User: The target is the nematode signal recognition particle 9 kDa protein: MTYFTNWDEFVKAVEKLHSMKPESCRFVTKYNHRDGKLSMKMTDDVVCVQFSTNQLQDVKRLEKLSASLMRSMVSFS

The starting antibody Fv, numbered sequentially along each chain, is: VH: EVQLVESGGGLVKPGGSLKLSCAASGFTFGSTRMSWVRQSPEKRLEWVAEVLRLIGLKYYPDTLTGRFTISRDNAKNTLYLEMTSLRSEDTAMYYCASYGGGLDYWGQGTLVTVSA VL: DIVMTQSPSSLAVSVGEKVTMSCRSSQSFSESDASKFYIAWFQQKPGQSPKMLIYWISNRASGVPDRFTGSGSGTDFTLTISSVQAEDLAVYYCKQDYLYSTFGGGTKLEIK

Co-folded model of the target and the binder:
Amino acid sequence: MTYFTNWDEFVKAVEKLHSMKPESCRFVTKYNHRDGKLSMKMTDDVVCVQFSTNQLQDVKRLEKLSASLMRSMVSFS
Amino acid sequence: EVQLVESGGGLVKPGGSLKLSCAASGFTFGSTRMSWVRQSPEKRLEWVAEVLRLIGLKYYPDTLTGRFTISRDNAKNTLYLEMTSLRSEDTAMYYCASYGGGLDYWGQGTLVTVSA
Amino acid sequence: DIVMTQSPSSLAVSVGEKVTMSCRSSQSFSESDASKFYIAWFQQKPGQSPKMLIYWISNRASGVPDRFTGSGSGTDFTLTISSVQAEDLAVYYCKQDYLYSTFGGGTKLEIK
């Protein structure tokens, strides 16, 4: 599991993982009530990358990334 | 067959500007991350800009930030590099490259010469 | 910036010989399952554009012969050609691709 605190580093890692093995990837978004953090994780069951945030701007960024991933995954059939 | 064809290179004076183009064909443009990589006369390779497939994030080395701008036009299947405030150390062969799926494609390059 | 240092800068070998060249990063990528993402090897034959040989430290790119093998961890990475062929005459570059990509200075392989 690789934890990112920088958005640009996380998105590039997601891009690299997804572009190499798109059909093997899944992503999950979780909210942890104890620390008030939203996190997104992407994995191909071998490599796992995660970003966590409590900042509103980053929540909007995660929404945009999630939408882009979903469009990309549906389009690859 | 995949093709990347760079154009727009040439001779320019220090302080000048130049816009490079990379015309793409033979693959789904916009389905890959794309970059510009330059090679100096001494054969050193240097990455100069990248645009991701996902959400269109753009990345530049700190030394080039503010001078170089990458962009892509998916309707025209074209990648661009806009260069400003050019210096003699920017003299290089500029390659357009595409990466995805365990495979890469590169153009043949366009030469930029910055000389007084 | 992460500096990638390659050695040797050049070497010459006969067809059929084994070649090993190295690449060292100024920053460790260890202790993470994503660390292998960041290392790739490229071949540039005379008069040609670079071509990816190895991605993620050890994965051969599409169409790359089995004689090319990548390995390494931490700060130390190697490219091995098990039995050099005449067409392997090229400069070989390693690259780290964490956020801002940087290339090594290259290893020039000549065939005797």
């Amino acid at each position: 599991m690789t934890y990112f605190t920088n958005w640009d580093e996380f998105v590039k890692a997601v891009e690299k993982l997804h572009s190499m093995k798109p059909e093997s990837c899944r992503f999950v978004t979780k909210y942890n009530h104890r620390d008030g953090k939203l996190s997104m994780k992407m994995t191909d069951d071998v490599v796992c990358v995660q970003f966590s945030t409590n900042q509103l701007q980053d929540v909007k960024r995660l929404e945009k990334l999630s939408a882009s991933l979903m469009r990309s995954m549906v389009s690859f059939s | 067959e995949v093709q990347l064809v760079e154009s727009g290179g040439g001779l320019v004076k220090p302080g000048g500007s130049l816009k490079l183009s990379c015309a793409a064909s033979g693959f789904t443009f916009g389905s890959t991350r794309m970059s510009w990589v330059r090679q100096s006369p001494e054969k050193r390779l240097e990455w100069v800009a990248e645009v991701l497939r996902l959400i269109g994030l753009k990345y530049y080395p700190d030394t080039l930030t503010g001078r170089f701008t990458i962009s892509r036009d998916n309707a025209k299947n074209t990648l661009y590099l806009e260069m400003t405030s050019l210096r003699s150390e920017d003299t290089a062969m500029y390659y357009c490259a595409s990466y995805g799926g365990g495979l890469d494609y590169w153009g043949q390059g366009t030469l930029v010469t910055v000389s007084a | 910036d992460i500096v990638m240092t390659q050695s040797p800068s050049s070497l010459a070998v006969s067809v059929g010989e084994k070649v090993t060249m190295s690449c060292r990063s100024s920053q460790s990528f260890s202790e993470s399952d994503a660390s292998k993402f960041y290392i790739a090897w490229f071949q540039q034959k005379p008069g040609q554009s670079p071509k990816m040989l190895i991605y993620w430290i050890s994965n051969r790119a599409s169409g790359v012969p089995d004689r090319f093998t990548g390995s390494g961890s931490g700060t130390d990475f190697t490219l091995t050609i098990s039995s050099v062929q005449a067409e392997d005459l090229a400069v070989y570059y390693c690259k780290q691709d964490y956020l801002y990509s940087t290339f090594g200075g290259g290893t020039k392989l000549e065939i005797k």

Model: All structures and binding effects here are model predictions, with no experiment behind them.

User: The first trial is VL Leu99 to Ser. This CDR-L3 leucine packs against the target's Asp8 and Glu9, and its backbone hydrogen-bonds to Lys12. What happens?

Model: The mutation is expected to reduce affinity, so the start remains the incumbent. The model cannot place this variant confidently; serine may be too small to replace leucine's packing.

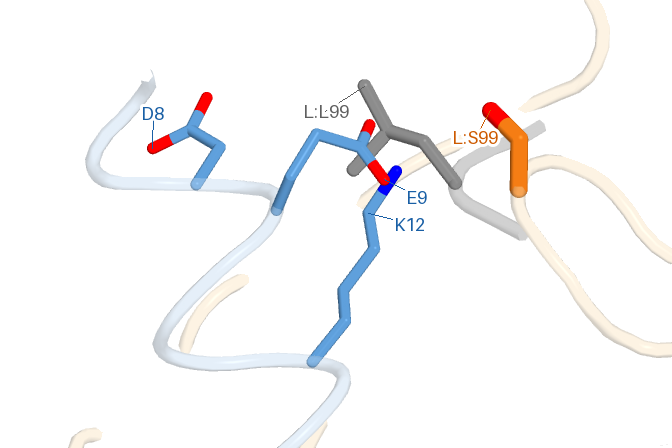
VL Leu99 to Ser near Asp8, Glu9 and Lys12, with the old side chain gray, the new one orange and target residues blue. Throughout, dashed lines are the polar contacts of just the one model drawn; the text counts only contacts that most of the models share.

User: What about VL Ala34 to Val, in CDR-L1? Alanine rests on the target's Thr2 and makes a backbone hydrogen bond to it.

Model: This is a better predicted binder and becomes the incumbent. Valine keeps the packing without the bond, and VH Leu54 gains a backbone bond to target Ser68. A little more nonpolar bulk probably suits this strand.

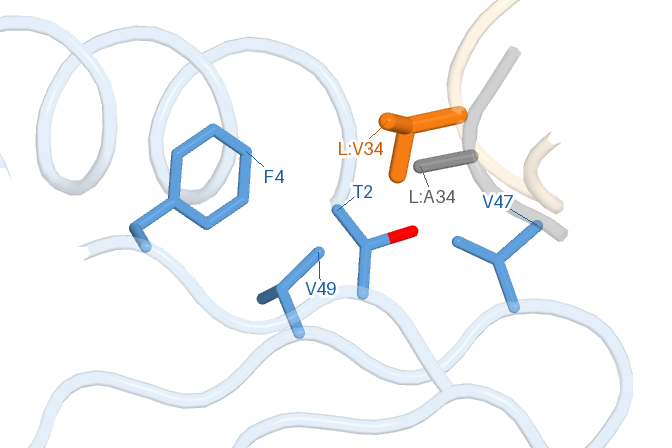
VL Ala34 to Val beside target Thr2, Phe4, Val47 and Val49.

User: And changing that VL Val34, still against target Thr2, to Lys?

Model: It comes out far behind in the prediction. Lysine reaches target Phe4 and forms a salt bridge with Glu9, but VL Asp33 loses its hold on target Met1. A long, charged side chain may unsettle the loop.

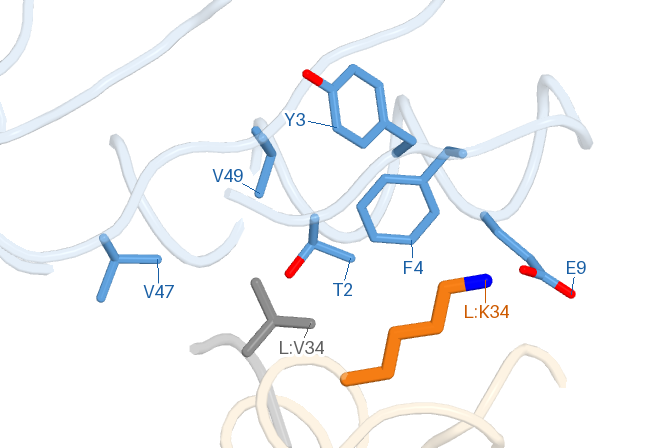
VL Val34 to Lys with target Thr2, Phe4 and Glu9.

User: Next is VL Phe37 to Met. This CDR-L1 ring lies against target Lys16, Leu17 and Val47, with a backbone bond to Lys16.

Model: Predicted affinity is about the same, and Phe37 stays. Methionine keeps the bond and trades Val47 for Ala13, suggesting that another sizeable hydrophobic residue can serve.

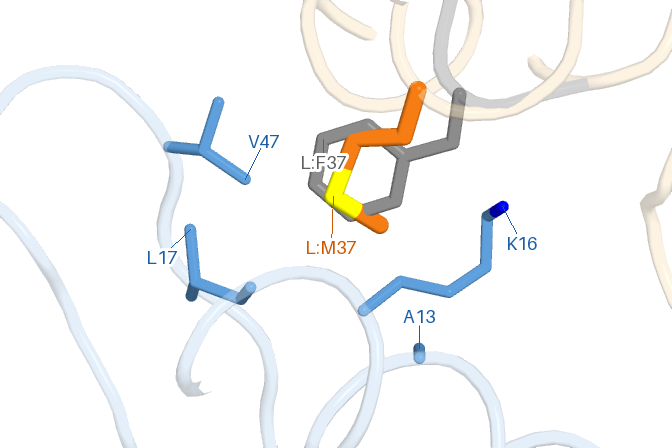
VL Phe37 to Met among target Ala13, Lys16, Leu17 and Val47.

User: How does VL Tyr55 to Trp fare? This framework tyrosine leans on target Met20.

Model: It is expected to be a much weaker binder. Tryptophan touches Met20 and also Lys21, while VL Asp33 loses its hydrogen bond to target Thr2. The larger ring may shift the fit.

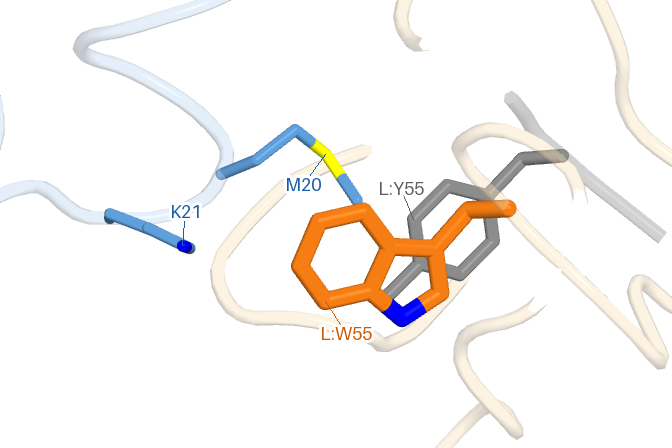
VL Tyr55 to Trp beside target Met20 and Lys21.

User: In CDR-L3, VL Tyr98 packs against and hydrogen-bonds to target Glu9. What if it becomes Lys?

Model: The mutation is expected to enhance affinity and joins Val34 in the incumbent. Lysine still lies against Glu9, without the hydrogen bond. Its positive charge plausibly suits that acidic residue, although no salt bridge appears.

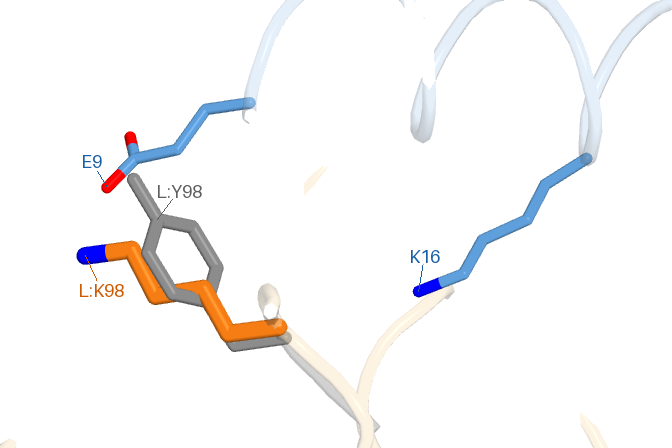
VL Tyr98 to Lys with target Glu9 and Lys16.

User: Back at VL Tyr55, on target Met20, what does Lys do?

Model: The prediction is essentially level, so tyrosine stays. Lysine makes no lasting contact, and VL Phe37 picks up Met20. The tyrosine's contact seems dispensable, which points to bulk as tryptophan's problem.

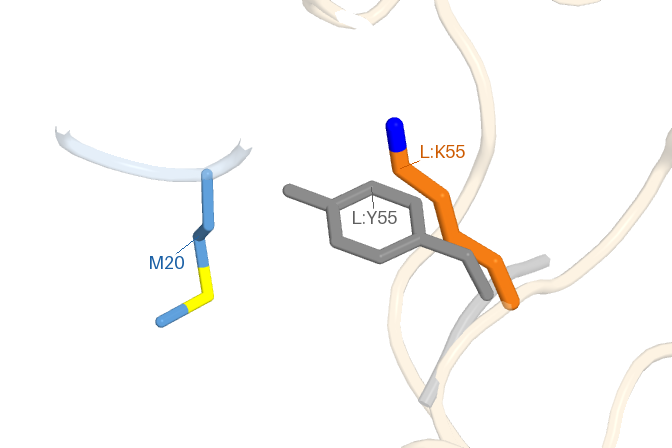
VL Tyr55 to Lys near target Met20.

User: And VL Ser32 to Thr? This CDR-L1 serine touches target Thr2.

Model: It is about as likely to bind, by the model, and is not kept. Threonine has no consistent target contact, so the serine's probably contributes little.

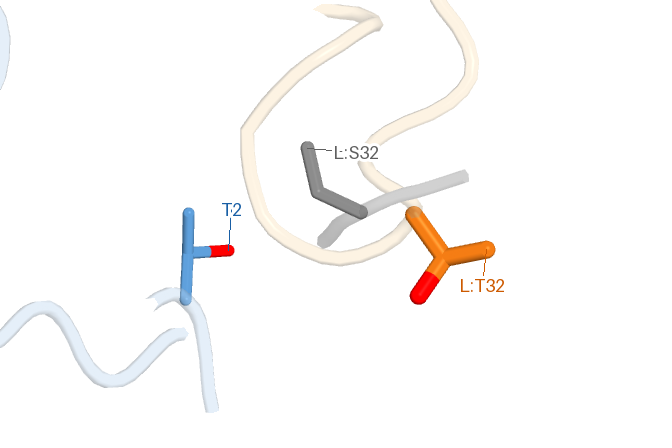
VL Ser32 to Thr near target Thr2.

User: What about VL Asp97 to Arg? In CDR-L3, the aspartate makes a salt bridge and a backbone bond with target Lys16.

Model: This is a far poorer predicted binder. Both interactions vanish, and arginine sits close to target Lys12 and Lys16. Repulsion replacing attraction is the likely cause.

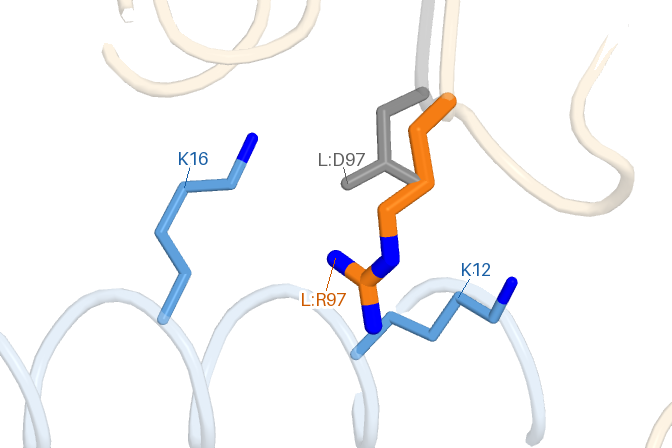
VL Asp97 to Arg facing target Lys12 and Lys16.

User: In CDR-H2, VH Leu57 packs against target Val11. Does Val there matter?

Model: Little change in affinity is expected, so leucine stays. The shorter valine only grazes target Asp8, suggesting that this contact with Val11 is minor.

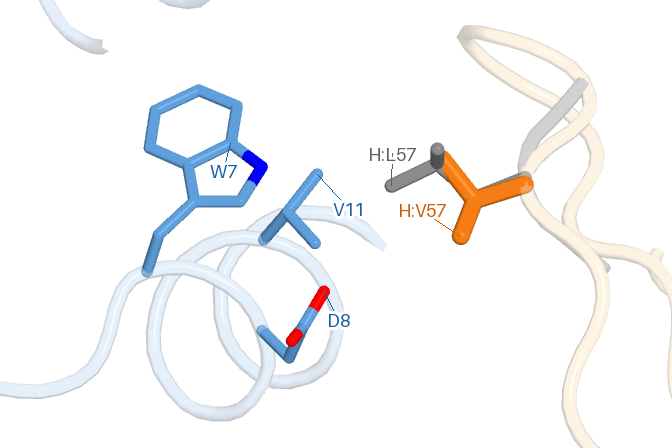
VH Leu57 to Val near target Trp7, Asp8 and Val11.

User: Nearby is VH Arg53 to Phe. The arginine's backbone hydrogen-bonds to target Glu15.

Model: The two come out about even in the prediction, and arginine stays. Phenylalanine keeps the bond and packs against Glu15. A backbone bond needs no particular side chain, which may explain the tolerance.

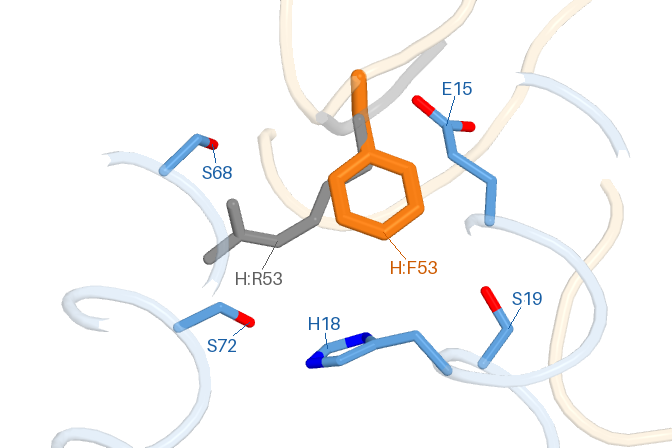
VH Arg53 to Phe with target Glu15, His18 and Ser72.

User: What of VL Tyr38 to Asn? This CDR-L1 tyrosine just brushes target Phe4 and Lys16.

Model: It is a comparable predicted binder and is not adopted. Asparagine hydrogen-bonds to Lys16, perhaps only making up for the lost ring.

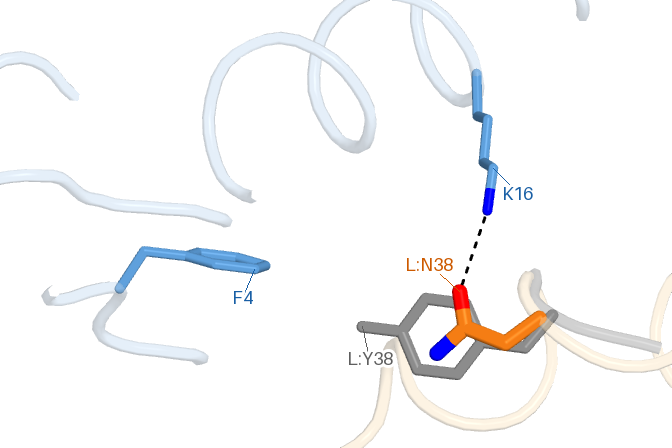
VL Tyr38 to Asn near target Phe4 and Lys16.

User: Returning to VH Leu57, against target Val11, how about Met?

Model: Predicted affinity hardly moves, and the incumbent stands. Methionine lightly touches target Trp7, Asp8 and Val11. Like valine, it suggests that close packing here is optional.

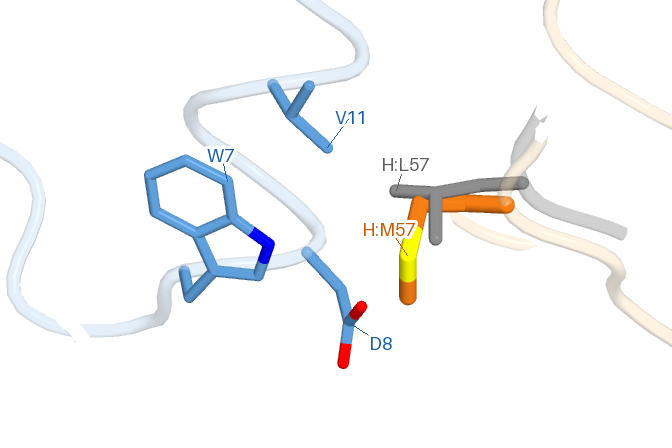
VH Leu57 to Met near target Trp7, Asp8 and Val11.

User: VL Tyr100, in CDR-L3, has no stable contact with the target. What happens with Lys?

Model: It comes out ahead in the prediction and is carried forward. Lysine makes no stable contact either, though neighboring VL Leu99 now packs against target Lys12. The effect may be indirect; the contacts do not clearly explain it.

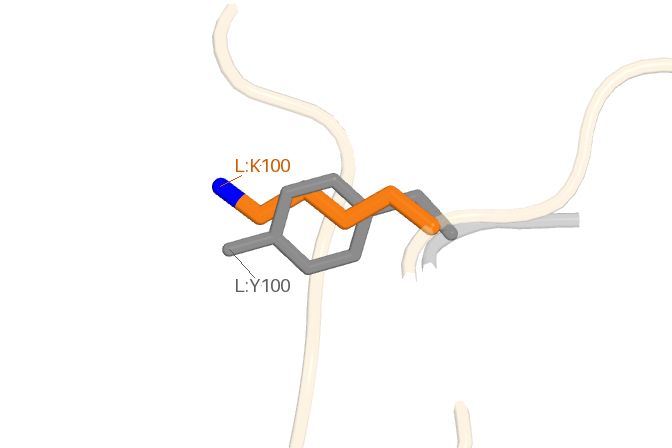
VL Tyr100 to Lys, with no target residue close enough to draw.

User: And VH Gly102 to Ala, in CDR-H3, where glycine skims target Met20?

Model: Expected affinity is much the same, so glycine stays. Alanine also just skims Met20; its methyl group apparently adds little.

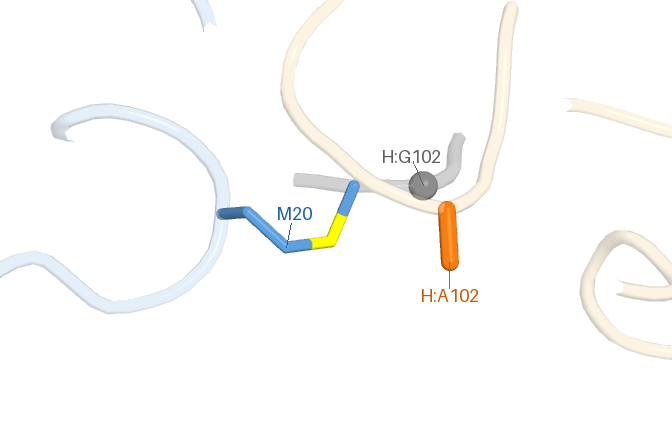
VH Gly102 to Ala near target Met20.

User: What about VH Ser31 to Glu? This CDR-H1 serine makes no regular target contact.

Model: The model finds binding about equally likely, and serine stays. Glutamate reaches target Ser72, Ser75 and Phe76, probably too faintly to matter.

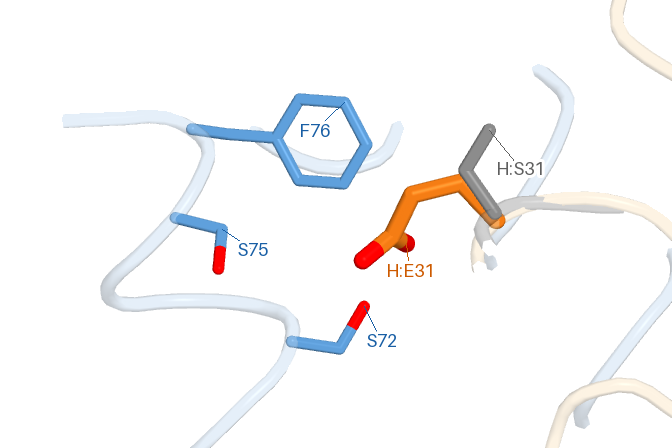
VH Ser31 to Glu near target Ser72, Ser75 and Phe76.

User: VL Lys98 lies against target Glu9. What does Asn do there?

Model: It is expected to reduce affinity sharply, so lysine stays. Asparagine loses Glu9 and only grazes target Lys12. Tyrosine and lysine both reach Glu9, so length probably matters, with positive charge a possible bonus.

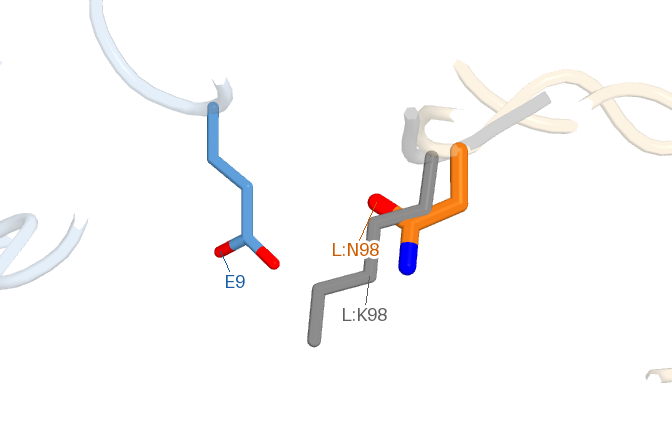
VL Lys98 to Asn near target Glu9.

User: Which design is best overall?

Model: The one carrying VL Ala34 to Val, Tyr98 to Lys and Tyr100 to Lys. It is expected to be a much stronger binder than the start, with moderate confidence in its modelled interface.

Its sequence is: VH: EVQLVESGGGLVKPGGSLKLSCAASGFTFGSTRMSWVRQSPEKRLEWVAEVLRLIGLKYYPDTLTGRFTISRDNAKNTLYLEMTSLRSEDTAMYYCASYGGGLDYWGQGTLVTVSA VL: DIVMTQSPSSLAVSVGEKVTMSCRSSQSFSESDVSKFYIAWFQQKPGQSPKMLIYWISNRASGVPDRFTGSGSGTDFTLTISSVQAEDLAVYYCKQDKLKSTFGGGTKLEIK

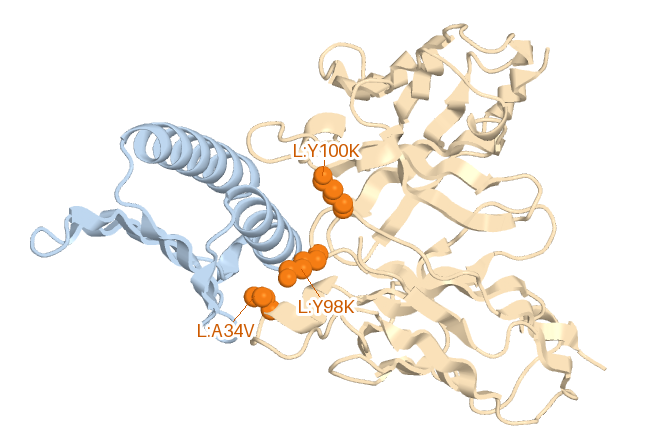
The final complex, target pale blue and binder pale orange, with side chains that differ from the start as orange spheres.

User: What does this target want from a binder?

Model: The predictions favor matching the charges along the helix that bears Glu9, Lys12 and Lys16. That means an acid at VL 97 facing the two lysines, a long side chain at VL 98 against Glu9, ideally lysine among those tried, and leucine's packing at VL 99. Lysine is also favored at VL 100, for unclear reasons.

In CDR-L1, they favor a compact nonpolar residue at VL 34 against target Thr2 and Phe4, and a larger hydrophobic one at VL 37 against Lys16 and Leu17.

VH Glu50 pairs with target Lys12, while VH Leu52, Leu54 and Ile55 cover a largely hydrophobic helical surface including Val11, Leu65 and Leu69. These look central, but no trial varies them. VH 31, 53, 57 and 102 and VL 32 and 38 tolerate the changes tried.

The predictions argue against arginine at VL 97, short polar residues at VL 98 or 99, lysine at VL 34 and tryptophan at VL 55. An added salt bridge or extra contact does not by itself raise predicted affinity.